This review concerns a nanobody built against a SnoaL-like domain-containing protein from Pseudomonadota. The structures here are computed, and so is each verdict on binding, which rests on how a structure prediction model judges the interface; nothing has been measured.

Target sequence: MRGLCYEKLFDNIDRKRMEDFLSFLTEDIKLSIANNPAASGKEEVRTIVGAFWQTINGLKHHIHHVIESDDYVVFESLVTYTRLDQKEVSVPCATIIKLRHELISEWRIYVDASPVFSAA

Starting nanobody: QVQLQESGGGLVQPGGSLRLSCIASGRTSGIALMGWFRQVPGKERTFVSGILLSDGTTYYVNSVKGRFTISRDRAKNTVYLQMNSLKPEDTAVYYCAALDVKRFEFYWGQGTQVTVSS

Modelled complex:
Amino acid sequence: MRGLCYEKLFDNIDRKRMEDFLSFLTEDIKLSIANNPAASGKEEVRTIVGAFWQTINGLKHHIHHVIESDDYVVFESLVTYTRLDQKEVSVPCATIIKLRHELISEWRIYVDASPVFSAA
Amino acid sequence: QVQLQESGGGLVQPGGSLRLSCIASGRTSGIALMGWFRQVPGKERTFVSGILLSDGTTYYVNSVKGRFTISRDRAKNTVYLQMNSLKPEDTAVYYCAALDVKRFEFYWGQGTQVTVSS
């Protein structure tokens, strides 16, 4: 993948490195989860992602497949969350990104994270 | 839409106590976590405490453990934050938050100011 190192991208996310994560995004980034309206711009993304990261003790992306077509990249993954009670929960996740000039201009996430916040 | 209404903020001396309340109304299906974040001007909102609605499990950031207690009244759809042994470092706007985990969506209250000053 030209200009984007997805390993570094997900390593920054998995280590909750907010500024490094945001550096992969365009200023007009659109980030959405399923049917929700997109977060628009880095500050909205910072707020949503930052709040979520604080409600978990950890996360780890296990990328199974990477599919590239034109300016789109699709990641098929399993994400292991460490809950605030230290229990681990893994859920399948699909991530679609759209690139513009080697930065991410769209980030679409399809995941059901309800097991992360349910009774054990 | 979930709507959150906070109350209970104010001015208190160091070592004092305050009790924050947050009433949730509207469409609450899918809300898995309720709790509190706080924000100091020029900084991001930071997690303070949360409670899982499924089983009542509570969470606290290390800086408030032993001083703050989160609880809920299921009948009133209300979450409380009892803040004891308050320090100047606890001065912030406190926001009630609700997380819809199916939509990855936070709902926020309007915020209530807590000021700890001698």

Residues are numbered sequentially along each chain. The starting design sits across a largely greasy patch of the target. In CDR3, Leu99 and Val101 lie against target Phe117, Phe104 reaches Ile33, Phe52 and Ala113, and Phe106 rests on the helix carrying Ala51, Phe52 and Thr55. CDR1 adds Leu33, against Thr55 and Phe117. CDR2 places Leu52 on Phe117 and Tyr59 on the loop residues Leu84 and Asp85. The framework also takes part: Glu44 forms a salt bridge with target Arg46, while the backbones of Arg45 and Phe47 hydrogen-bond to Gln54. This design is the first reference.

## Step 1: Leu99Lys + Phe104Ile + Glu105Phe + Phe106Leu

All four substitutions fall in CDR3. Leu99 touches target Phe117, Phe104 covers Ile33, Phe52 and Ala113, and Phe106 covers Ala51, Phe52 and Thr55; Glu105 only grazes Asn36. For this variant, the predicted strength of binding shrinks sharply, and the reference stays. The model offers no trustworthy placement, so new contacts can't be read. A charged lysine facing Phe117 is a plausible problem, but the four changes can't be separated.

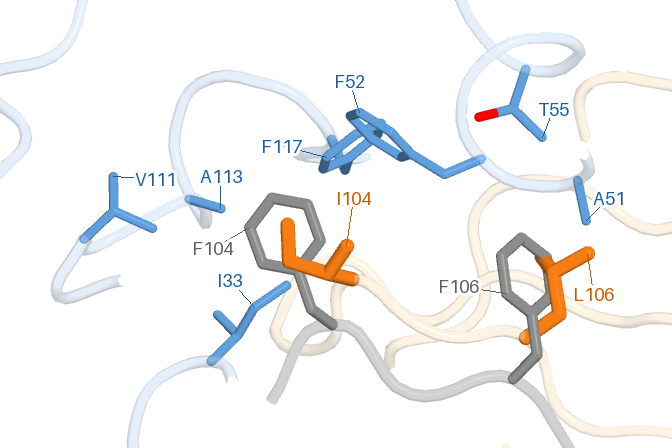
Phe104Ile and Phe106Leu near target Ile33, Phe52, Thr55 and Phe117, with old side chains gray, new ones orange and target residues blue. The close-ups each come from a single predicted structure, whose polar contacts are dashed; the text follows the consensus of the predictions, so the two can differ.

## Step 2: Leu52Glu + Tyr59Ile

Both positions are in CDR2. Leu52 sits on target Phe117, and Tyr59 lies against Leu84 and Asp85. Leu52Glu + Tyr59Ile leaves the nanobody a weaker binder by prediction, so the reference is kept. The pose is too uncertain to show what replaces the old contacts. Glutamate probably suits the greasy face of Phe117 poorly, though the loss of Tyr59 could matter as much.

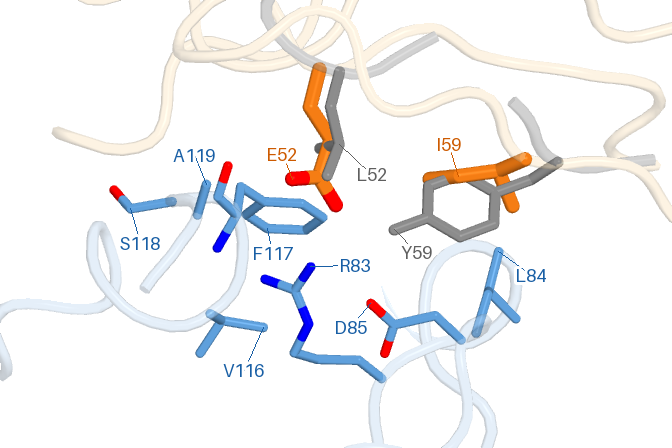
Leu52Glu and Tyr59Ile beside target Leu84, Asp85 and Phe117.

## Step 3: Leu99Phe + Val101Arg + Lys102Thr + Phe104Trp

CDR3 changes again. Leu99 and Val101 both meet target Phe117, with Val101 also on Ser114; Lys102 has only light contact with Asp112 and Ser114; Phe104 fills the space by Ile33, Phe52 and Ala113. Entry — this four-part variant, binder against the target: a predicted regression from the running best, which remains the reference. No dependable pose emerges. The long, charged arginine may be hard to place beside Phe117, but the result belongs to the whole set.

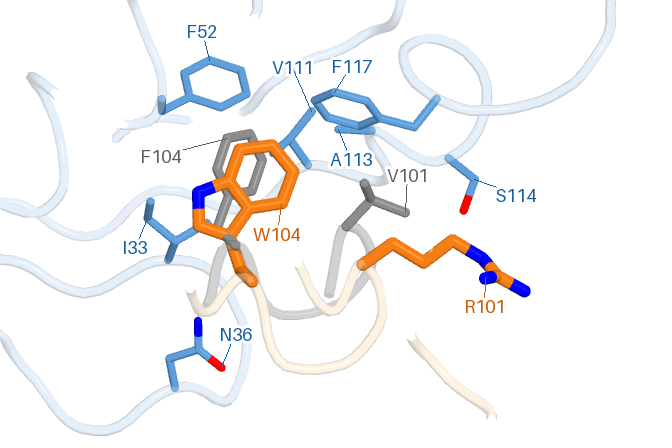
Val101Arg and Phe104Trp near target Ile33, Phe52, Ser114 and Phe117.

## Step 4: Phe106Ile

This single substitution falls on the CDR3 ring that rests on target Ala51, Phe52 and Thr55. Basically, Phe106Ile pushes predicted binding downward, and the reference doesn't change. The interface can't be placed with confidence. Isoleucine is still greasy, so the likely loss is the size and aromatic character of the ring.

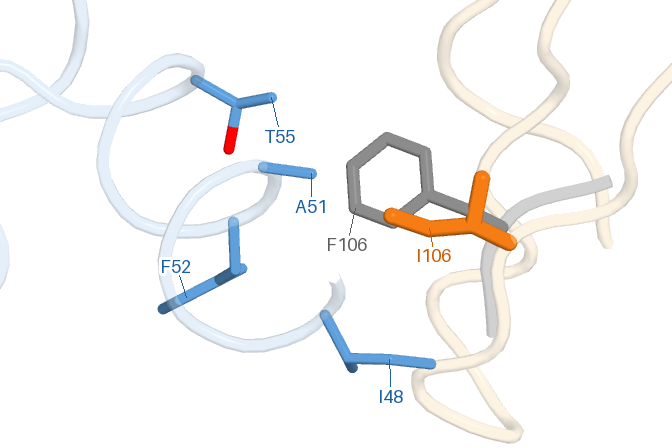
Phe106Ile over target Ala51, Phe52 and Thr55.

## Step 5: Ala32Ser + Asp55Glu + Arg103Gln + Phe104Ala

These span all three loops. Ala32 in CDR1 grazes target Phe117, Asp55 in CDR2 lies on Ala119, the backbone of Arg103 hydrogen-bonds to Asn36, and Phe104 covers Ile33, Phe52 and Ala113. Benchmarked against the running best, this variant ranks higher for predicted binding, and all four substitutions carry forward into a new reference.

Ser32, Glu55 and the backbone of Gln103 keep the earlier contacts. Ala104 retains only Ile33, while Val101 now reaches Ala113. Other contacts disappear, including Phe106 with Thr55, so the contact list doesn't explain the gain, and no one substitution can claim it.

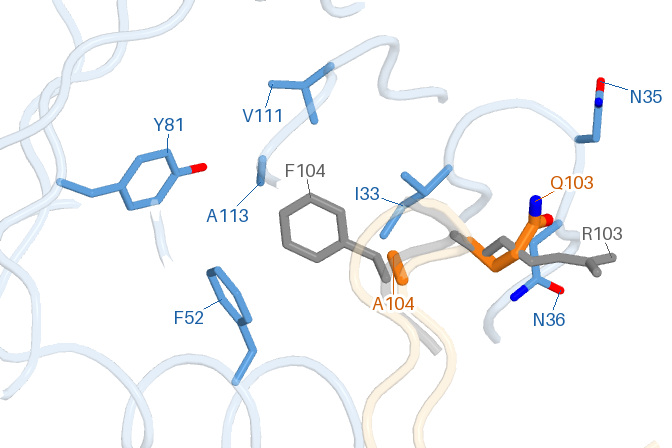
Arg103Gln and Phe104Ala near target Ile33, Asn36, Phe52 and Ala113.

## Step 6: Phe106His

In the new reference, Phe106 still rests on target Ala51 and Phe52. For the Phe106His variant, the predicted strength of binding shrinks by a wide margin, and the reference holds. The modelled pose is unreliable. Histidine keeps an aromatic ring but is more polar, which probably fits this greasy stretch of helix badly.

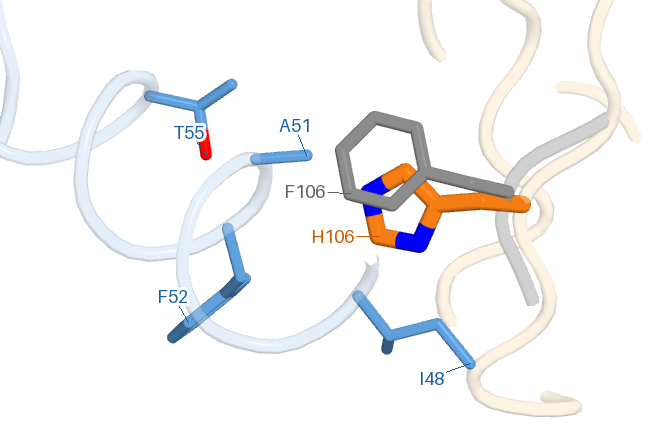
Phe106His, laid onto the earlier pose, by target Ala51, Phe52 and Thr55.

## Step 7: Val101Leu + Phe106Asp

Val101 touches target Ala113, Ser114 and Phe117, while Phe106 covers Ala51 and Phe52. Val101Leu + Phe106Asp leaves a much weaker binder by prediction, and the reference stands. Again the model can't settle on a pose. A negative charge in place of Phe106 is the likelier fault, but the effect of leucine at 101 is not isolated.

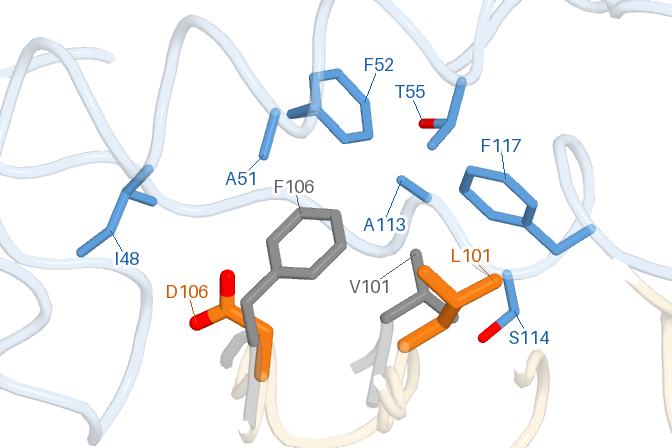
Val101Leu and Phe106Asp, laid onto the earlier pose, near target Phe52, Ala113 and Phe117.

## Step 8: Ser54Trp + Tyr59Lys + Ala104Trp + Glu105Leu

Ser54 lightly meets target Phe117, Ser118 and Ala119; Tyr59 lies on Leu84 and Asp85; Ala104 touches Ile33; Glu105 grazes Asn36. Entry — this four-part variant, binder against the target: a large predicted regression from the running best, so nothing is carried forward.

The pose is full of new contacts. Trp104 spreads over Ile33, Phe52, Tyr81, Val111, Ala113 and Phe117, and Lys59 hydrogen-bonds to Asn57 and to the backbones of Gln54 and Ile56. Yet the framework loses its salt bridge to Arg46 and its backbone hydrogen bonds to Gln54. The bulky additions may come at the framework's expense.

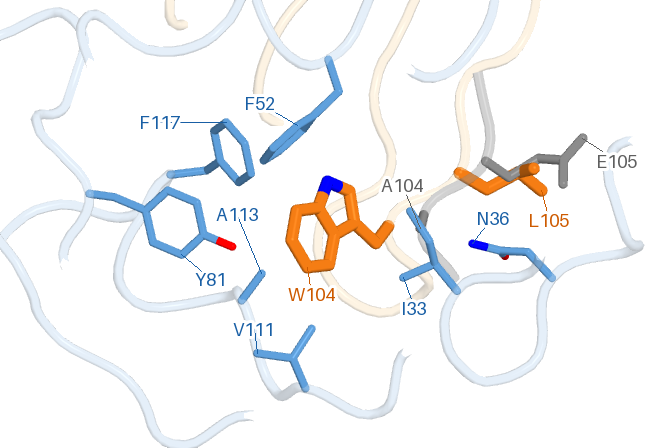
Ala104Trp and Glu105Leu near target Ile33, Asn36, Phe52 and Phe117.

## Step 9: Lys102Leu + Phe106Tyr

Lys102 only brushes target Asp112 and Ser114; Phe106 rests on Ala51 and Phe52. Basically, Lys102Leu + Phe106Tyr pushes predicted binding far downward, and the reference is unchanged. No firm pose is available. Tyrosine differs from phenylalanine by one polar hydroxyl, which may be unwelcome here, although Lys102Leu could contribute.

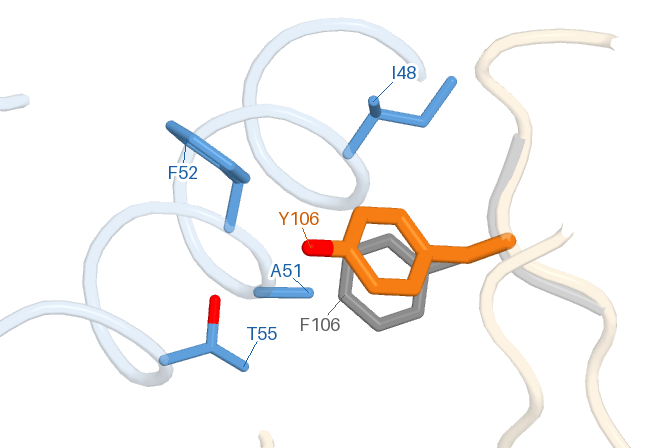
Phe106Tyr, laid onto the earlier pose, by target Ala51, Phe52 and Thr55.

## Step 10: Leu52Asn + Val101Asp

Leu52 sits on target Phe117, and Val101 touches Ala113, Ser114 and Phe117. Benchmarked against the running best, the variant ranks lower for predicted binding, and the reference remains. Asn52 makes only faint contact with Phe117 and Ala119. Asp101 gains a backbone-to-backbone hydrogen bond with Ser114 but leaves Ala113 and Phe117. Two greasy side chains have become polar ones, a likely cost beside Phe117.

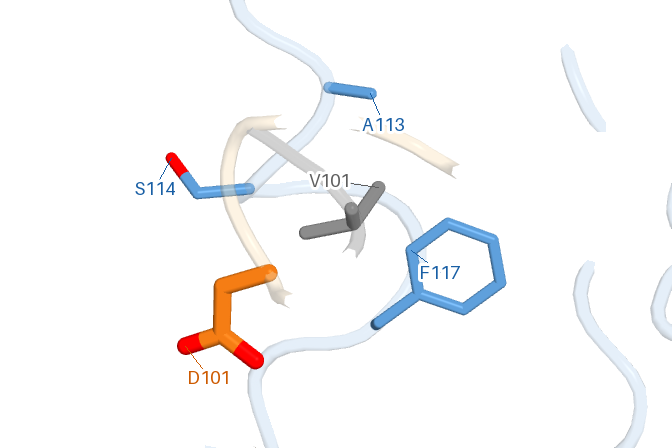
Val101Asp near target Ala113, Ser114 and Phe117.

## Step 11: Val101Gly

The same CDR3 position now changes alone, removing the side chain that touches target Ala113, Ser114 and Phe117. For the Val101Gly variant, the predicted strength of binding grows, and glycine joins the reference. Its backbone hydrogen-bonds with the backbones of Ala113 and Ser114. Elsewhere, the Gln103 side chain bonds to the backbone of Asn35, and Phe47 reaches Thr55. Glycine's small size probably lets the two chains approach closely here.

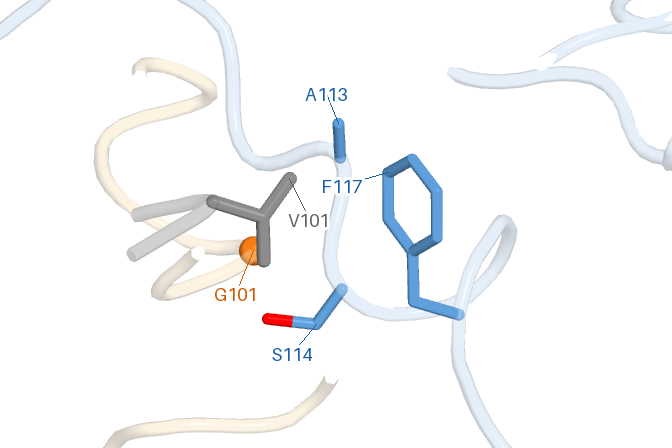
Val101Gly near target Ala113, Ser114 and Phe117.

## Step 12: Leu99Phe + Glu105Met

Leu99 now touches target Phe52 and Phe117; Glu105 hydrogen-bonds to Asn36 and also lies against Ile48. Leu99Phe + Glu105Met leaves the nanobody a stronger binder by prediction, and both substitutions enter the reference. Phe99 keeps its old contacts and adds Ala113. Met105 gives up the hydrogen bond but stays on Asn36 and Ile48, and Phe106 regains Phe52. More greasy surface is a reasonable explanation, with credit shared by the pair.

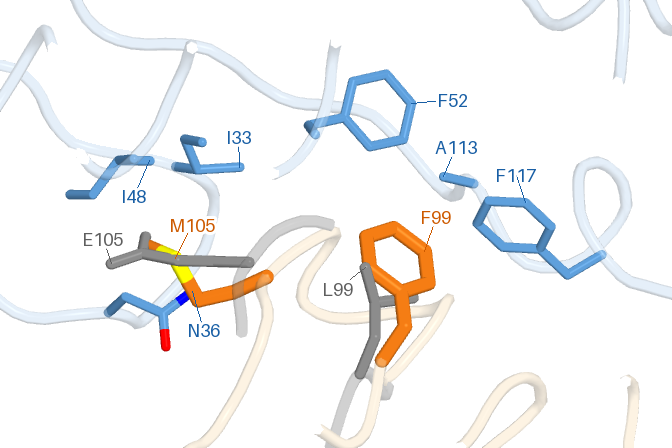
Leu99Phe and Glu105Met near target Asn36, Ile48, Phe52 and Phe117.

## Step 13: Ser32Arg + Leu33Phe + Gln103Ile + Phe106His

Ser32 touches target Phe117, Leu33 meets Thr55 and Phe117, Gln103 hydrogen-bonds to Asn35 and Asn36, and Phe106 covers Ala51, Phe52 and Thr55. Entry — this four-part variant, binder against the target: a predicted regression from the running best, and a large one; the reference stays.

Arg32 moves to Ser114, while Phe33 holds its contacts. Ile103 trades its hydrogen bonds for Phe52, Tyr81, Ile109 and Val111. His106 leaves the helix for Asn36 and Pro37, plausibly because it is too polar for that greasy site.

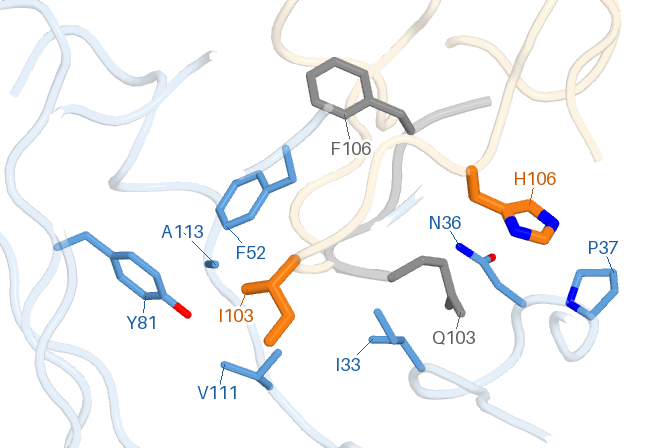
Gln103Ile and Phe106His near target Asn36, Pro37, Phe52 and Val111, with the old binder laid onto the new pose.

## Step 14: Tyr59Arg

Tyr59 in CDR2 lies on target Leu84 and Asp85. Basically, Tyr59Arg pushes predicted binding far downward, and the reference is kept. Arg59 stays on Leu84 and hydrogen-bonds to Asn57 and the backbones of Gln54 and Ile56, but it comes near Lys16, another positive charge. That repulsion, along with the lost aromatic ring, may outweigh the new bonds.

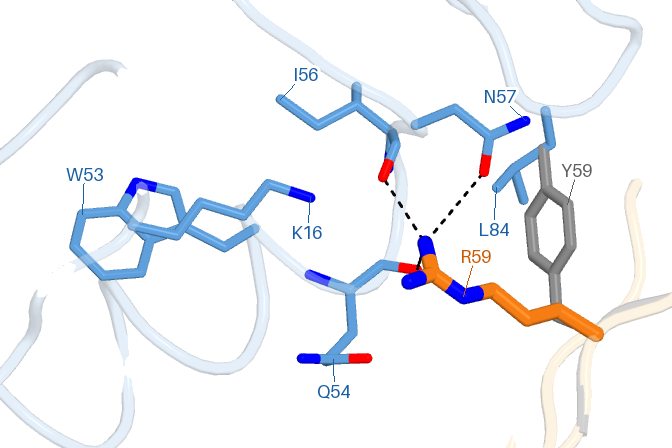
Tyr59Arg near target Lys16, Gln54, Asn57 and Leu84, with the old binder laid onto the new pose.

## Step 15: Tyr59Arg + Lys102Ile

Tyr59 again starts on target Leu84 and Asp85; Lys102 lightly touches Ala34, Val111, Asp112 and Ser114. Benchmarked against the running best, the variant ranks far lower for predicted binding, so the reference persists. The whole pose shifts. Arg59 hydrogen-bonds to Gln54 and Asn57 but leaves Leu84 and Asp85, Ile102 only skims Ser114, and Leu33 loses Phe117. Once more, polar bonds don't seem to replace the tyrosine ring.

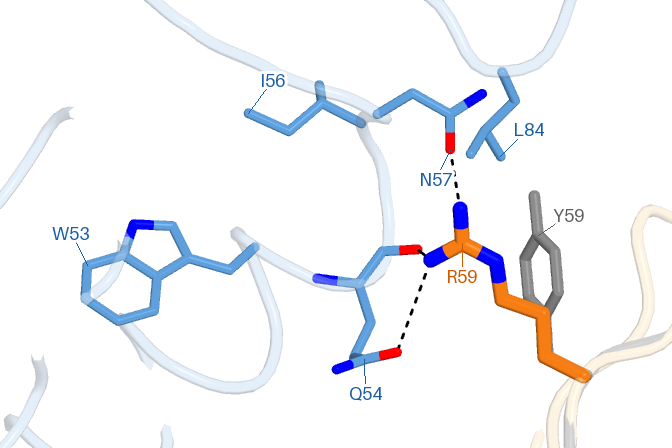
Tyr59Arg near target Gln54, Asn57 and Leu84, with the old binder laid onto the new pose.

## Step 16: Ser32Thr + Leu33Ile + Phe99Tyr + Tyr107Leu

Ser32 touches target Phe117, Leu33 meets Thr55 and Phe117, Phe99 covers Phe52, Ala113 and Phe117, and Tyr107 hydrogen-bonds to Asn36. For this variant, the predicted strength of binding shrinks heavily, and the reference is untouched. Thr32 and Tyr99 keep their contacts, but Ile33 loses Thr55 and Leu107 can't replace the side-chain hydrogen bond to Asn36. That lost bond is one likely cost among four changes.

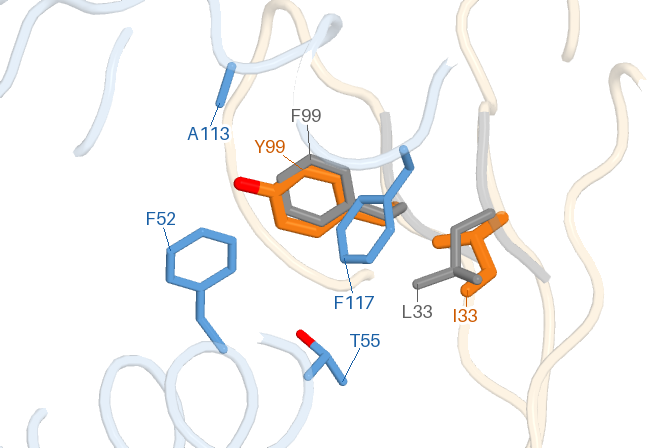
Leu33Ile and Phe99Tyr near target Phe52, Thr55, Ala113 and Phe117.

## Step 17: Tyr59Asn

Tyr59 changes alone, from its place on target Leu84 and Asp85. Tyr59Asn leaves a much weaker binder by prediction, and the reference is retained. The model gives no reliable pose. Asparagine is small and has no ring, so it probably can't cover Leu84 as tyrosine does.

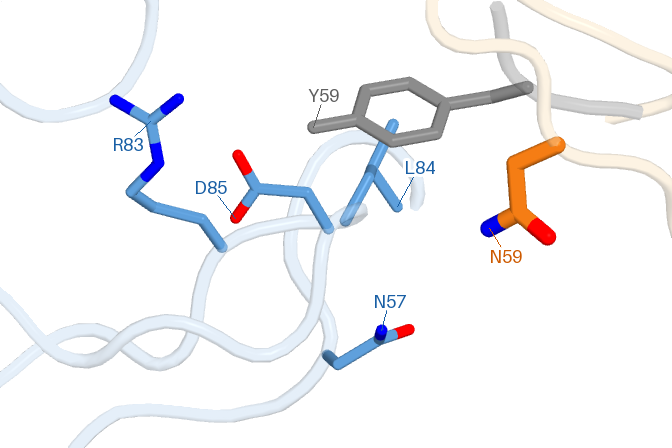
Tyr59Asn near target Arg83, Leu84 and Asp85.

The best design overall is therefore the reference set at step 12, predicted to bind far better than the start. It carries Ala32Ser, Asp55Glu, Leu99Phe, Val101Gly, Arg103Gln, Phe104Ala and Glu105Met.

Final nanobody: QVQLQESGGGLVQPGGSLRLSCIASGRTSGISLMGWFRQVPGKERTFVSGILLSEGTTYYVNSVKGRFTISRDRAKNTVYLQMNSLKPEDTAVYYCAAFDGKQAMFYWGQGTQVTVSS

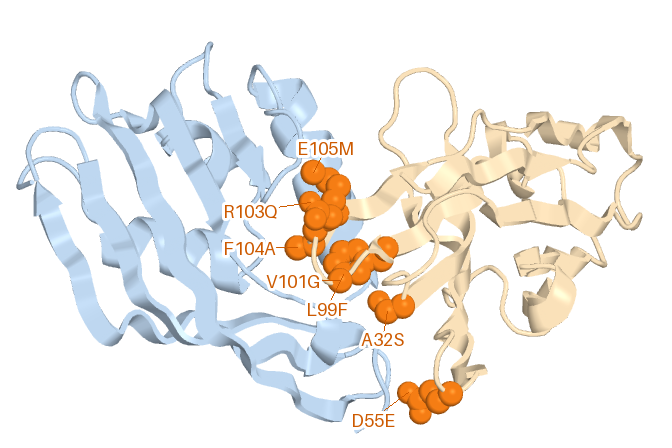
The whole final complex, with the target pale blue, the binder pale orange and the side chains that differ from the start shown as orange spheres.

## What this target wants from a binder

The predictions favor a greasy, aromatic core with a few well-placed polar contacts around it. Phe106 is the clearest anchor: isoleucine and histidine each lose alone, and leucine, aspartate and tyrosine lose in combinations. Keep phenylalanine against Ala51, Phe52 and Thr55. Tyr59 is just as firm. Arginine and asparagine fail alone, and isoleucine and lysine fail in company, so keep the ring by Leu84 and Asp85 even when a replacement promises more hydrogen bonds.

Position 101 favors glycine, the one change there tested alone; arginine, leucine and aspartate appear only in losing combinations. Position 99 seems to suit phenylalanine near Phe52 and Phe117, but its gain is shared with Met105, and it also appears in a losing set. Leu52 is best left greasy, since glutamate and asparagine both come with losses, though never alone.

Other lessons are softer. Alanine at 104 and glutamine at 103 arrive together in a winning set, while large residues at 104 appear only in losing ones. Leu33 and Tyr107 are prudent to keep, as is the framework's contact with Gln54. Above all, the predictions favor avoiding charge or added polarity at the greasy anchors, and they give no reason to read a longer list of contacts as a sign of better predicted binding.